# Mutations in a minibinder against a bacterial response regulator

The target was a bacterial response regulator.

Target sequence: MKKLVLVVEDYEDTRTFLKFMIEKFGYSVIEASGPYEAIDKAAEFLPDLILMDIGMPLLDGLSVTQLIKDKNTLRPTPVIAVTAFSDIKAEALKAGCSDVLYKPVNPDRLKEVLDQYLGVATAEN

Starting minibinder: SEEEAREARRELERLLDELAEVNPEASAEFREFAAVQLGRARDRSIRMRLDLLDQMIGLVRIQIPRSRAAAAAQ

A model of the two together, with the target as the first chain:
């Protein structure tokens, strides 16, 4: 069974590109375009990792991350912040994010982060 | 610059040709996706268009060795 990634991004073009890359890396994707949808889908589908765009409105994604991490079933789920802004890493980690990716998202970095947090395939060999 | 964008588009075409040698279906899929994304971005800044081209180049570069490994395993 493929690992499931929830992509939270309100801008359709960015969300579509992230989905395409993640699917080509061998993971399944569900999408959310805003904070309410993200919380609902995280609780319903229990993704193995969440990519959370925090660059717009800046604190909205970090607040959503804290709400997600308050749920017992989602507390261990890695949340990776995606942002256009430098100097946000300390705030993202305080909110419960595991790591930060900077826009424009580099495919090598995205793959590396996803494999790090989801990469049980090498252990199964 | 527009010169950088033209160079990036040529590099993307070269990589898509390389991917097609081992996986023509994947190359066609990536070409179609790139065409849609670049078409949507035509009114965007040159920096944004360059970033998109760089992202596509990076993704195809990742896919070429994966496609070669898959072909070799068959």
């Amino acid at each position: 069974m493929k690992k499931l990634v929830l992509v939270v991004e309100d801008y359709e073009d960015t969300r579509t590109f992230l989905k395409f890359m993640i699917e080509k890396f061998g993971y399944s994707v569900i999408e959310a375009s805003g904070p309410y949808e993200a919380i609902d889908k995280a609780a319903e589908f229990l993704p193995d990792l969440i990519l959370m765009d925090i660059g717009m409105p800046l604190l909205d994604g970090l607040s959503v991350t804290q709400l997600i991490k308050d749920k017992n079933t989602l507390r261990p789920t890695p949340v990776i912040a995606v942002t256009a802004f430098s100097d946000i890493k300390a705030e993202a980690l305080k909110a419960g994010c595991s790591d930060v990716l900077y826009k424009p998202v580099n495919p090598d970095r995205l793959k590396e982060v996803l494999d790090q947090y989801l990469g049980v395939a090498t252990a199964e060999n | 610059s527009e010169e950088e964008a033209r160079e990036a588009r040529r590099e993307l075409e070269r990589l898509l040709d390389e991917l097609a040698e081992v996986n023509p279906e994947a190359s066609a899929e990536f070409r179609e996706f790139a065409a849609v994304q670049l078409g949507r971005a035509r009114d965007r800044s040159i920096r944004m268009r360059l970033d998109l081209l760089d992202q596509m180049i990076g993704l195809v570069r990742i896919q070429i060795p994966r496609s070669r490994a898959a072909a070799a395993a068959q």

Every structure and binding outcome described here was predicted by computation, and none was measured.

## Step 1: L52R+I62V+R66H

With L52R+I62V+R66H in helix 3 of the binder, predicted binding was far weaker, so the starting design remained the running best. L52 had rested on target F17, I62 had touched target F25, P107, D108 and K111, and R66 had hydrogen-bonded to the target's K24 backbone. The variant could not be placed reliably. Arginine may have suited the nonpolar site poorly, but the mutations were not separated.

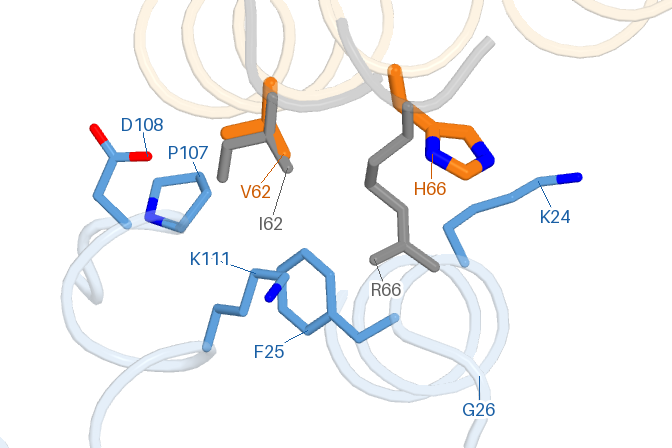
I62V and R66H near target K24, F25, P107 and K111, with old side chains gray, new ones orange and target residues blue. Here and below, any dashes link polar atoms that lie close in one sampled model; the discussion ignores those that don't recur across predictions.

## Step 2: D43N+R44Q+L52F

D43N+R44Q+L52F was predicted to weaken binding and was dropped. In the binder's loop, Q44 kept the hydrogen bond to target Y11 but lost arginine's packing against that ring and its salt bridge to target D13, a plausible cause. Position 43 made no consistent contact in either form, and F52 met target F17 as leucine had.

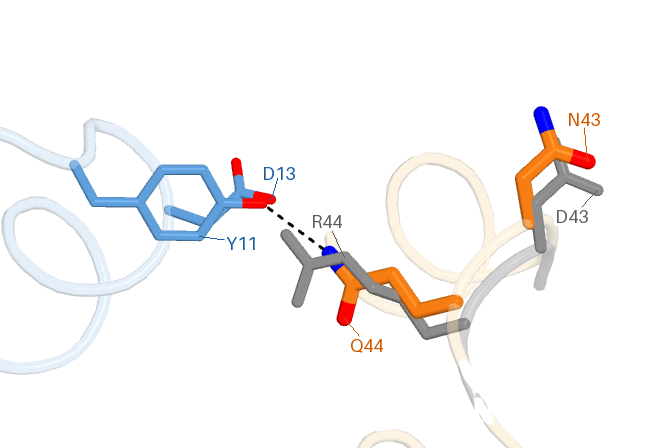
R44Q and D43N with target Y11 and D13.

## Step 3: E29D+L52M

The E29D+L52M variant was expected to be a much weaker binder and was discarded. E29, in helix 2, had lain against target F20 and formed a salt bridge with target K24. The shorter aspartate may have reached neither, or methionine may have fitted target F17 less well than leucine. No dependable complex emerged to distinguish these explanations.

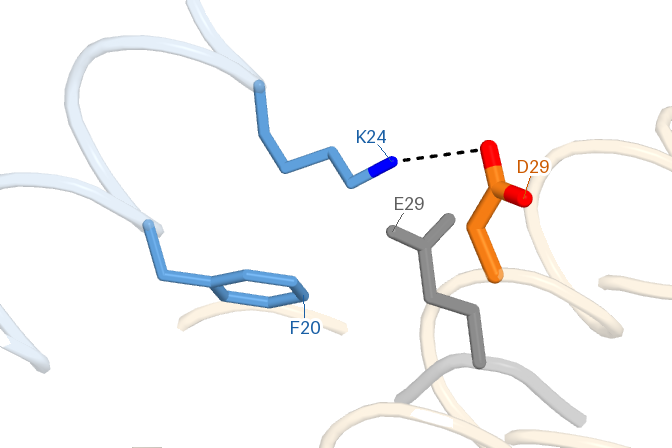
E29D with target F20 and K24.

## Step 4: R40L+L59K+I62V

R40L+L59K+I62V greatly reduced predicted binding and was not kept. The variant's position on the target was uncertain. Leucine could not reproduce the salt bridge from R40, in helix 2, to target D13, and valine shortened the side chain at 62. L59 had sat among target F20, M21, F25 and P107, a hydrophobic pocket where burying lysine's charge would probably be costly.

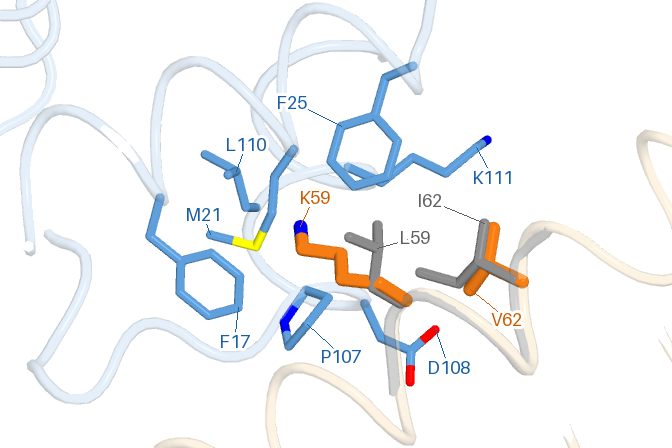
L59K and I62V, overlaid on the earlier design's pose, near target M21, F25, P107 and K111.

## Step 5: A26L+L52F+Q63M

Predicted binding improved with A26L+L52F+Q63M, and this variant became the running best. L26 in helix 2 and M63 in helix 3 both pressed against target K24, which alanine had not consistently reached and glutamine had only grazed. F52 stayed on target F17. Added nonpolar contact, including along the lysine's aliphatic stem, may have outweighed the loss of R44's packing on target Y11 and R66's bond to the target's K24 backbone.

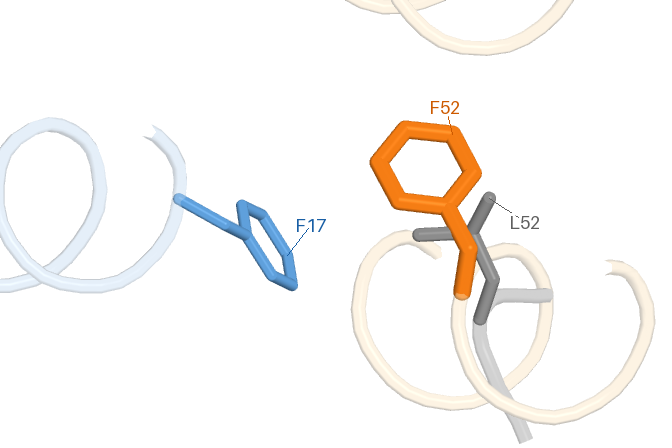
L52F beside target F17.

## Step 6: Q55M+L59K+I62H

Q55M+L59K+I62H, all in helix 3, was predicted to be very harmful and was rejected. Q55 had touched target F17 and hydrogen-bonded to the target's V105 backbone, a bond methionine's side chain cannot make. Lysine again brought charge to the hydrophobic pocket, while histidine put a polar ring near target F25 and P107. Without a trustworthy complex, their separate effects were unknown.

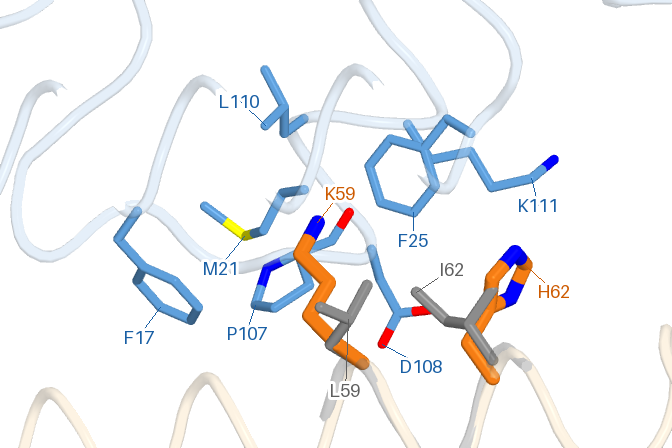
L59K and I62H, overlaid on the earlier design's pose, near target M21, F25, P107 and K111.

## Step 7: I62Q+R66M

Predicted binding was weaker for I62Q+R66M, leaving the running best in place. Q62 still touched target F25 and D108 and added a hydrogen bond to the latter, but lost target P107 and K111. M66 lay against target F25 and K111, removing a positive charge from beside that lysine. Despite these gains and a new salt bridge from R40 to target E12, isoleucine's nonpolar fit may have mattered more.

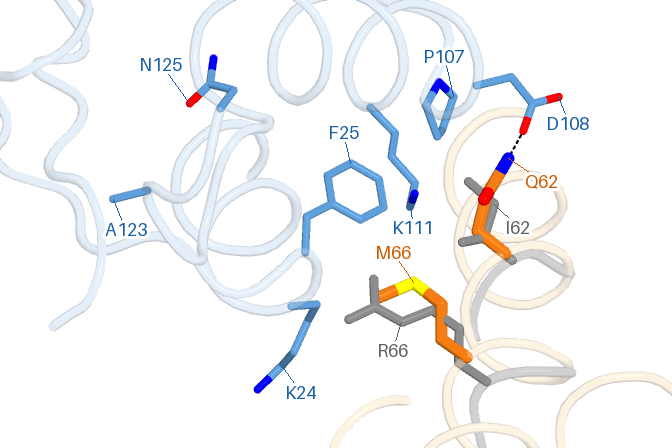
I62Q and R66M near target F25, P107, D108 and K111.

## Step 8: F30Y+G58P+L59A

F30Y+G58P+L59A left predicted binding much weaker and was set aside. Y30, in helix 2, preserved the contacts with target F20 and K24, and P58 settled against target P107. A59, however, reached only target M21, and binder F52 and M56 lost target F17 while D51 lost target P104. An underfilled pocket, a proline distorting helix 3, or both could account for this.

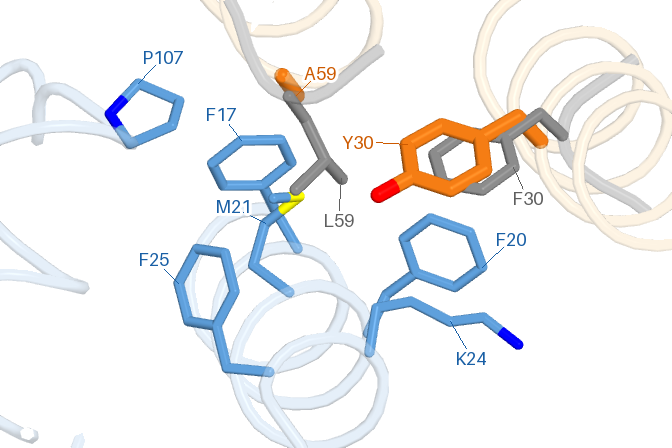
L59A and F30Y near target F20, M21, K24, F25 and P107.

## Step 9: F52R+Q55A

The pair F52R+Q55A was predicted to weaken binding sharply and was not retained. R52 left target F17 for a salt bridge with target D13. A55 still touched F17 but could not bond to the target's V105 backbone, and I62 lost target K111. The new charge pairing apparently did not make up for the lost aromatic packing and hydrogen bond.

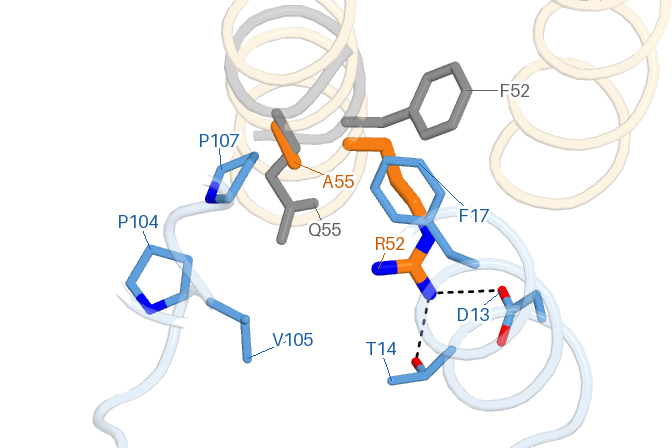
Q55A and F52R near target D13, F17 and V105.

## Step 10: F30I+L59F

F30I+L59F was expected to make a stronger binder and was carried forward as the running best. F59 retained leucine's contacts with target F20, M21, F25 and P107 and extended to target K24, while I30 kept F20 but gave up K24. M63 gained contact with target F25, and R66 bonded to that residue's backbone. The larger ring probably filled the pocket better, perhaps using room freed at position 30, although neither mutation was tested alone.

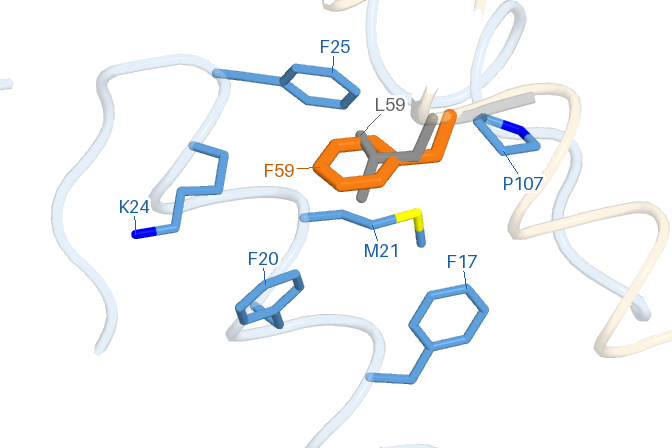
L59F among target F20, M21, K24, F25 and P107.

## Step 11: Q37M+D54N+P65K

Q37M+D54N+P65K strengthened predicted binding, giving a new running best. In helix 2, M37 lay against target D13 and T16, which glutamine had only brushed. Positions 54 and 65 had no lasting target contact before or after, though removing proline may have steadied helix 3. R66 also no longer sat close to the like-charged target K111. The gain could not be assigned to one mutation.

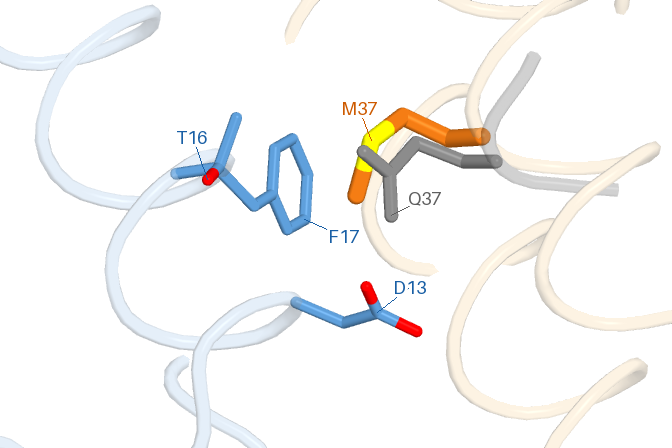
Q37M with target D13, T16 and F17.

## Step 12: E25D+L26D

Predicted binding was essentially unchanged by E25D+L26D, and the running best was kept. Position 25 stayed clear of the target. D26 replaced leucine's packing against target K24 with a salt bridge, and M63 regained contact with that lysine. Its charged tip and nonpolar stem seemed to offer comparable options.

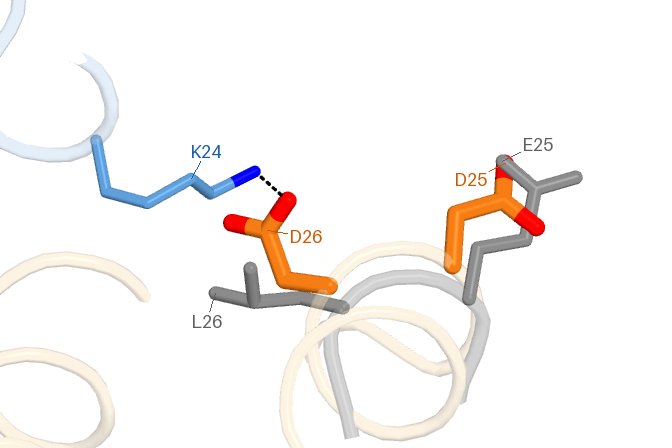
L26D and E25D with target K24.

## Step 13: E29P+F33H+R40I

E29P+F33H+R40I was predicted to be strongly harmful and was abandoned. No reliable binding arrangement was found. These helix 2 mutations removed the charges that paired with target K24 and D13, and put a smaller, polar ring where F33 had covered target T16, F17 and F20. Proline may also have disrupted the helix.

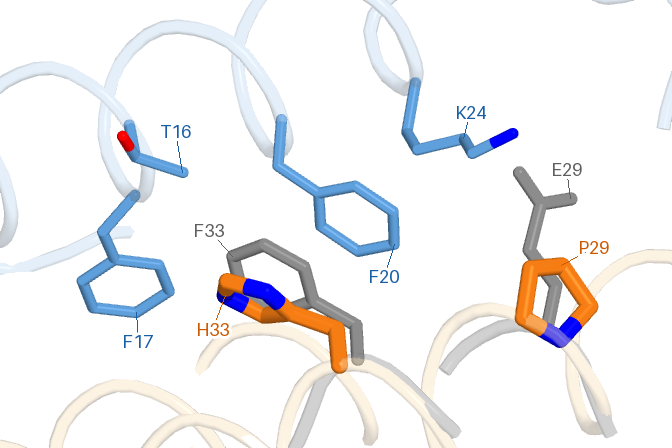
F33H and E29P, overlaid on the earlier design's pose, with target T16, F17, F20 and K24.

## Step 14: R44Q+F59A+M63E

With R44Q+F59A+M63E, predicted binding was greatly reduced, so the running best stood. Glutamine again removed the charge that paired with target D13, alanine took most of the bulk from the hydrophobic pocket, and glutamate put a charge where M63 had met target F25. Each could have contributed, but the modelled complex was too uncertain to show how.

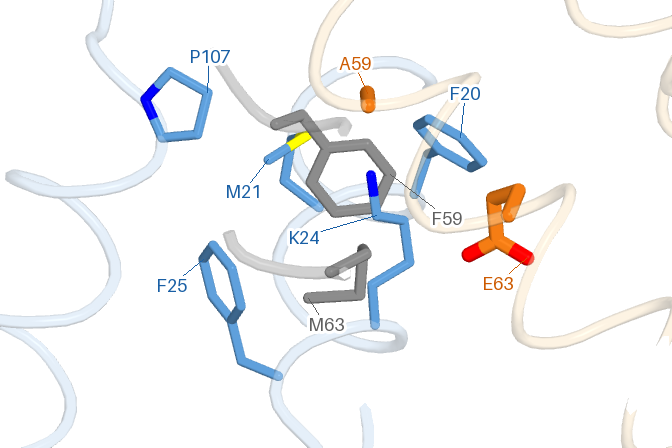
F59A and M63E near target F20, M21, K24, F25 and P107.

## Step 15: I30L+D51Y+F59Y

I30L+D51Y+F59Y was expected to give a far weaker binder and was not adopted. The variant had no well-defined placement. Tyrosine at 59 may have pushed a hydroxyl into nonpolar surroundings. Alternatively, the bulky Y51 may have crowded target P104, which aspartate had touched, or L30 may have fitted target F20 differently.

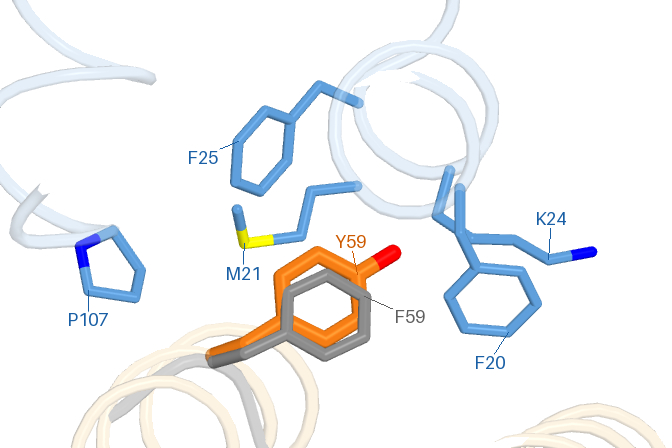
F59Y, overlaid on the earlier design's pose, among target F20, M21, K24, F25 and P107.

## Step 16: M37Q+F52L

The reversions M37Q+F52L were predicted to be about harmless, and the running best stayed as it was. Q37 exchanged packing against target D13 and T16 for a hydrogen bond to the D13 backbone, and L52 still met target F17. Unless their effects cancelled, neither M37 nor F52 was essential to the earlier gains.

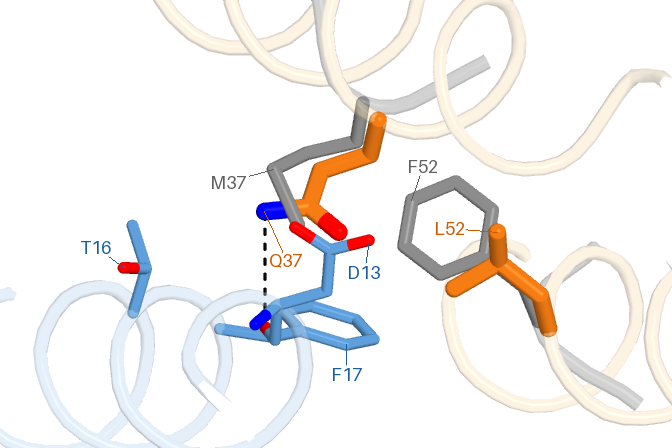
M37Q and F52L with target D13, T16 and F17.

## Step 17: N23L+M48V+G58F

N23L+M48V+G58F reduced predicted binding and was dropped. Loop position 23 remained away from the target, and V48, in helix 3, lost methionine's marginal contact with target Y11. F58 leaned on target P107, but R66 lost both its packing and its backbone hydrogen bond with target F25. The added ring may have nudged the end of helix 3 away.

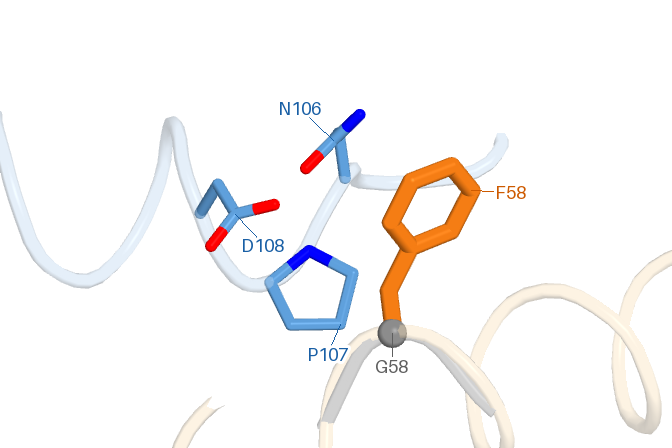
G58F near target N106, P107 and D108.

## Resulting design

The best design overall came from step 11 and carried A26L+F30I+Q37M+L52F+D54N+L59F+Q63M+P65K. Its predicted binding was far stronger than the starting design's, and its interface was modelled with confidence.

Final sequence: SEEEAREARRELERLLDELAEVNPELSAEIREFAAVMLGRARDRSIRMRLDFLNQMIGFVRIMIKRSRAAAAAQ

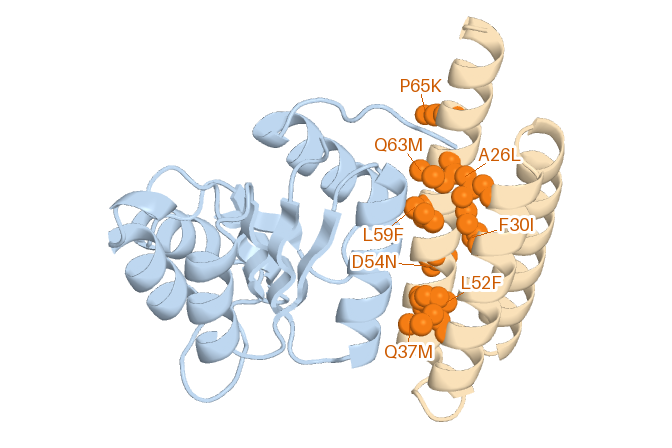
The whole final complex, with the target pale blue, the binder pale orange and side chains that differ from the start as orange spheres.

## What the predictions favored for this target

The predictions favored a hydrophobic core spanning binder helices 2 and 3. Phenylalanine at 59, together with isoleucine at 30, best suited the pocket of target F20, M21, F25 and P107. F33, M56 and leucine or phenylalanine at 52 covered target F17, while I62 and M63 covered target F25.

Around this core, the favored designs kept polar partners: E29 for target K24, R40 and R44 for target D13, and Q55 for the target's V105 backbone. R66 bonded to the target backbone at K24 and F25. Position 26 accepted leucine or aspartate, and position 37 methionine or glutamine.

Because mutations were always combined, the warnings apply to the variants tested. Predicted binding was weaker whenever a variant placed lysine, alanine or tyrosine at 59, put arginine at 52, replaced I62, altered one of the polar partners, or introduced proline into an interface helix or phenylalanine at 58.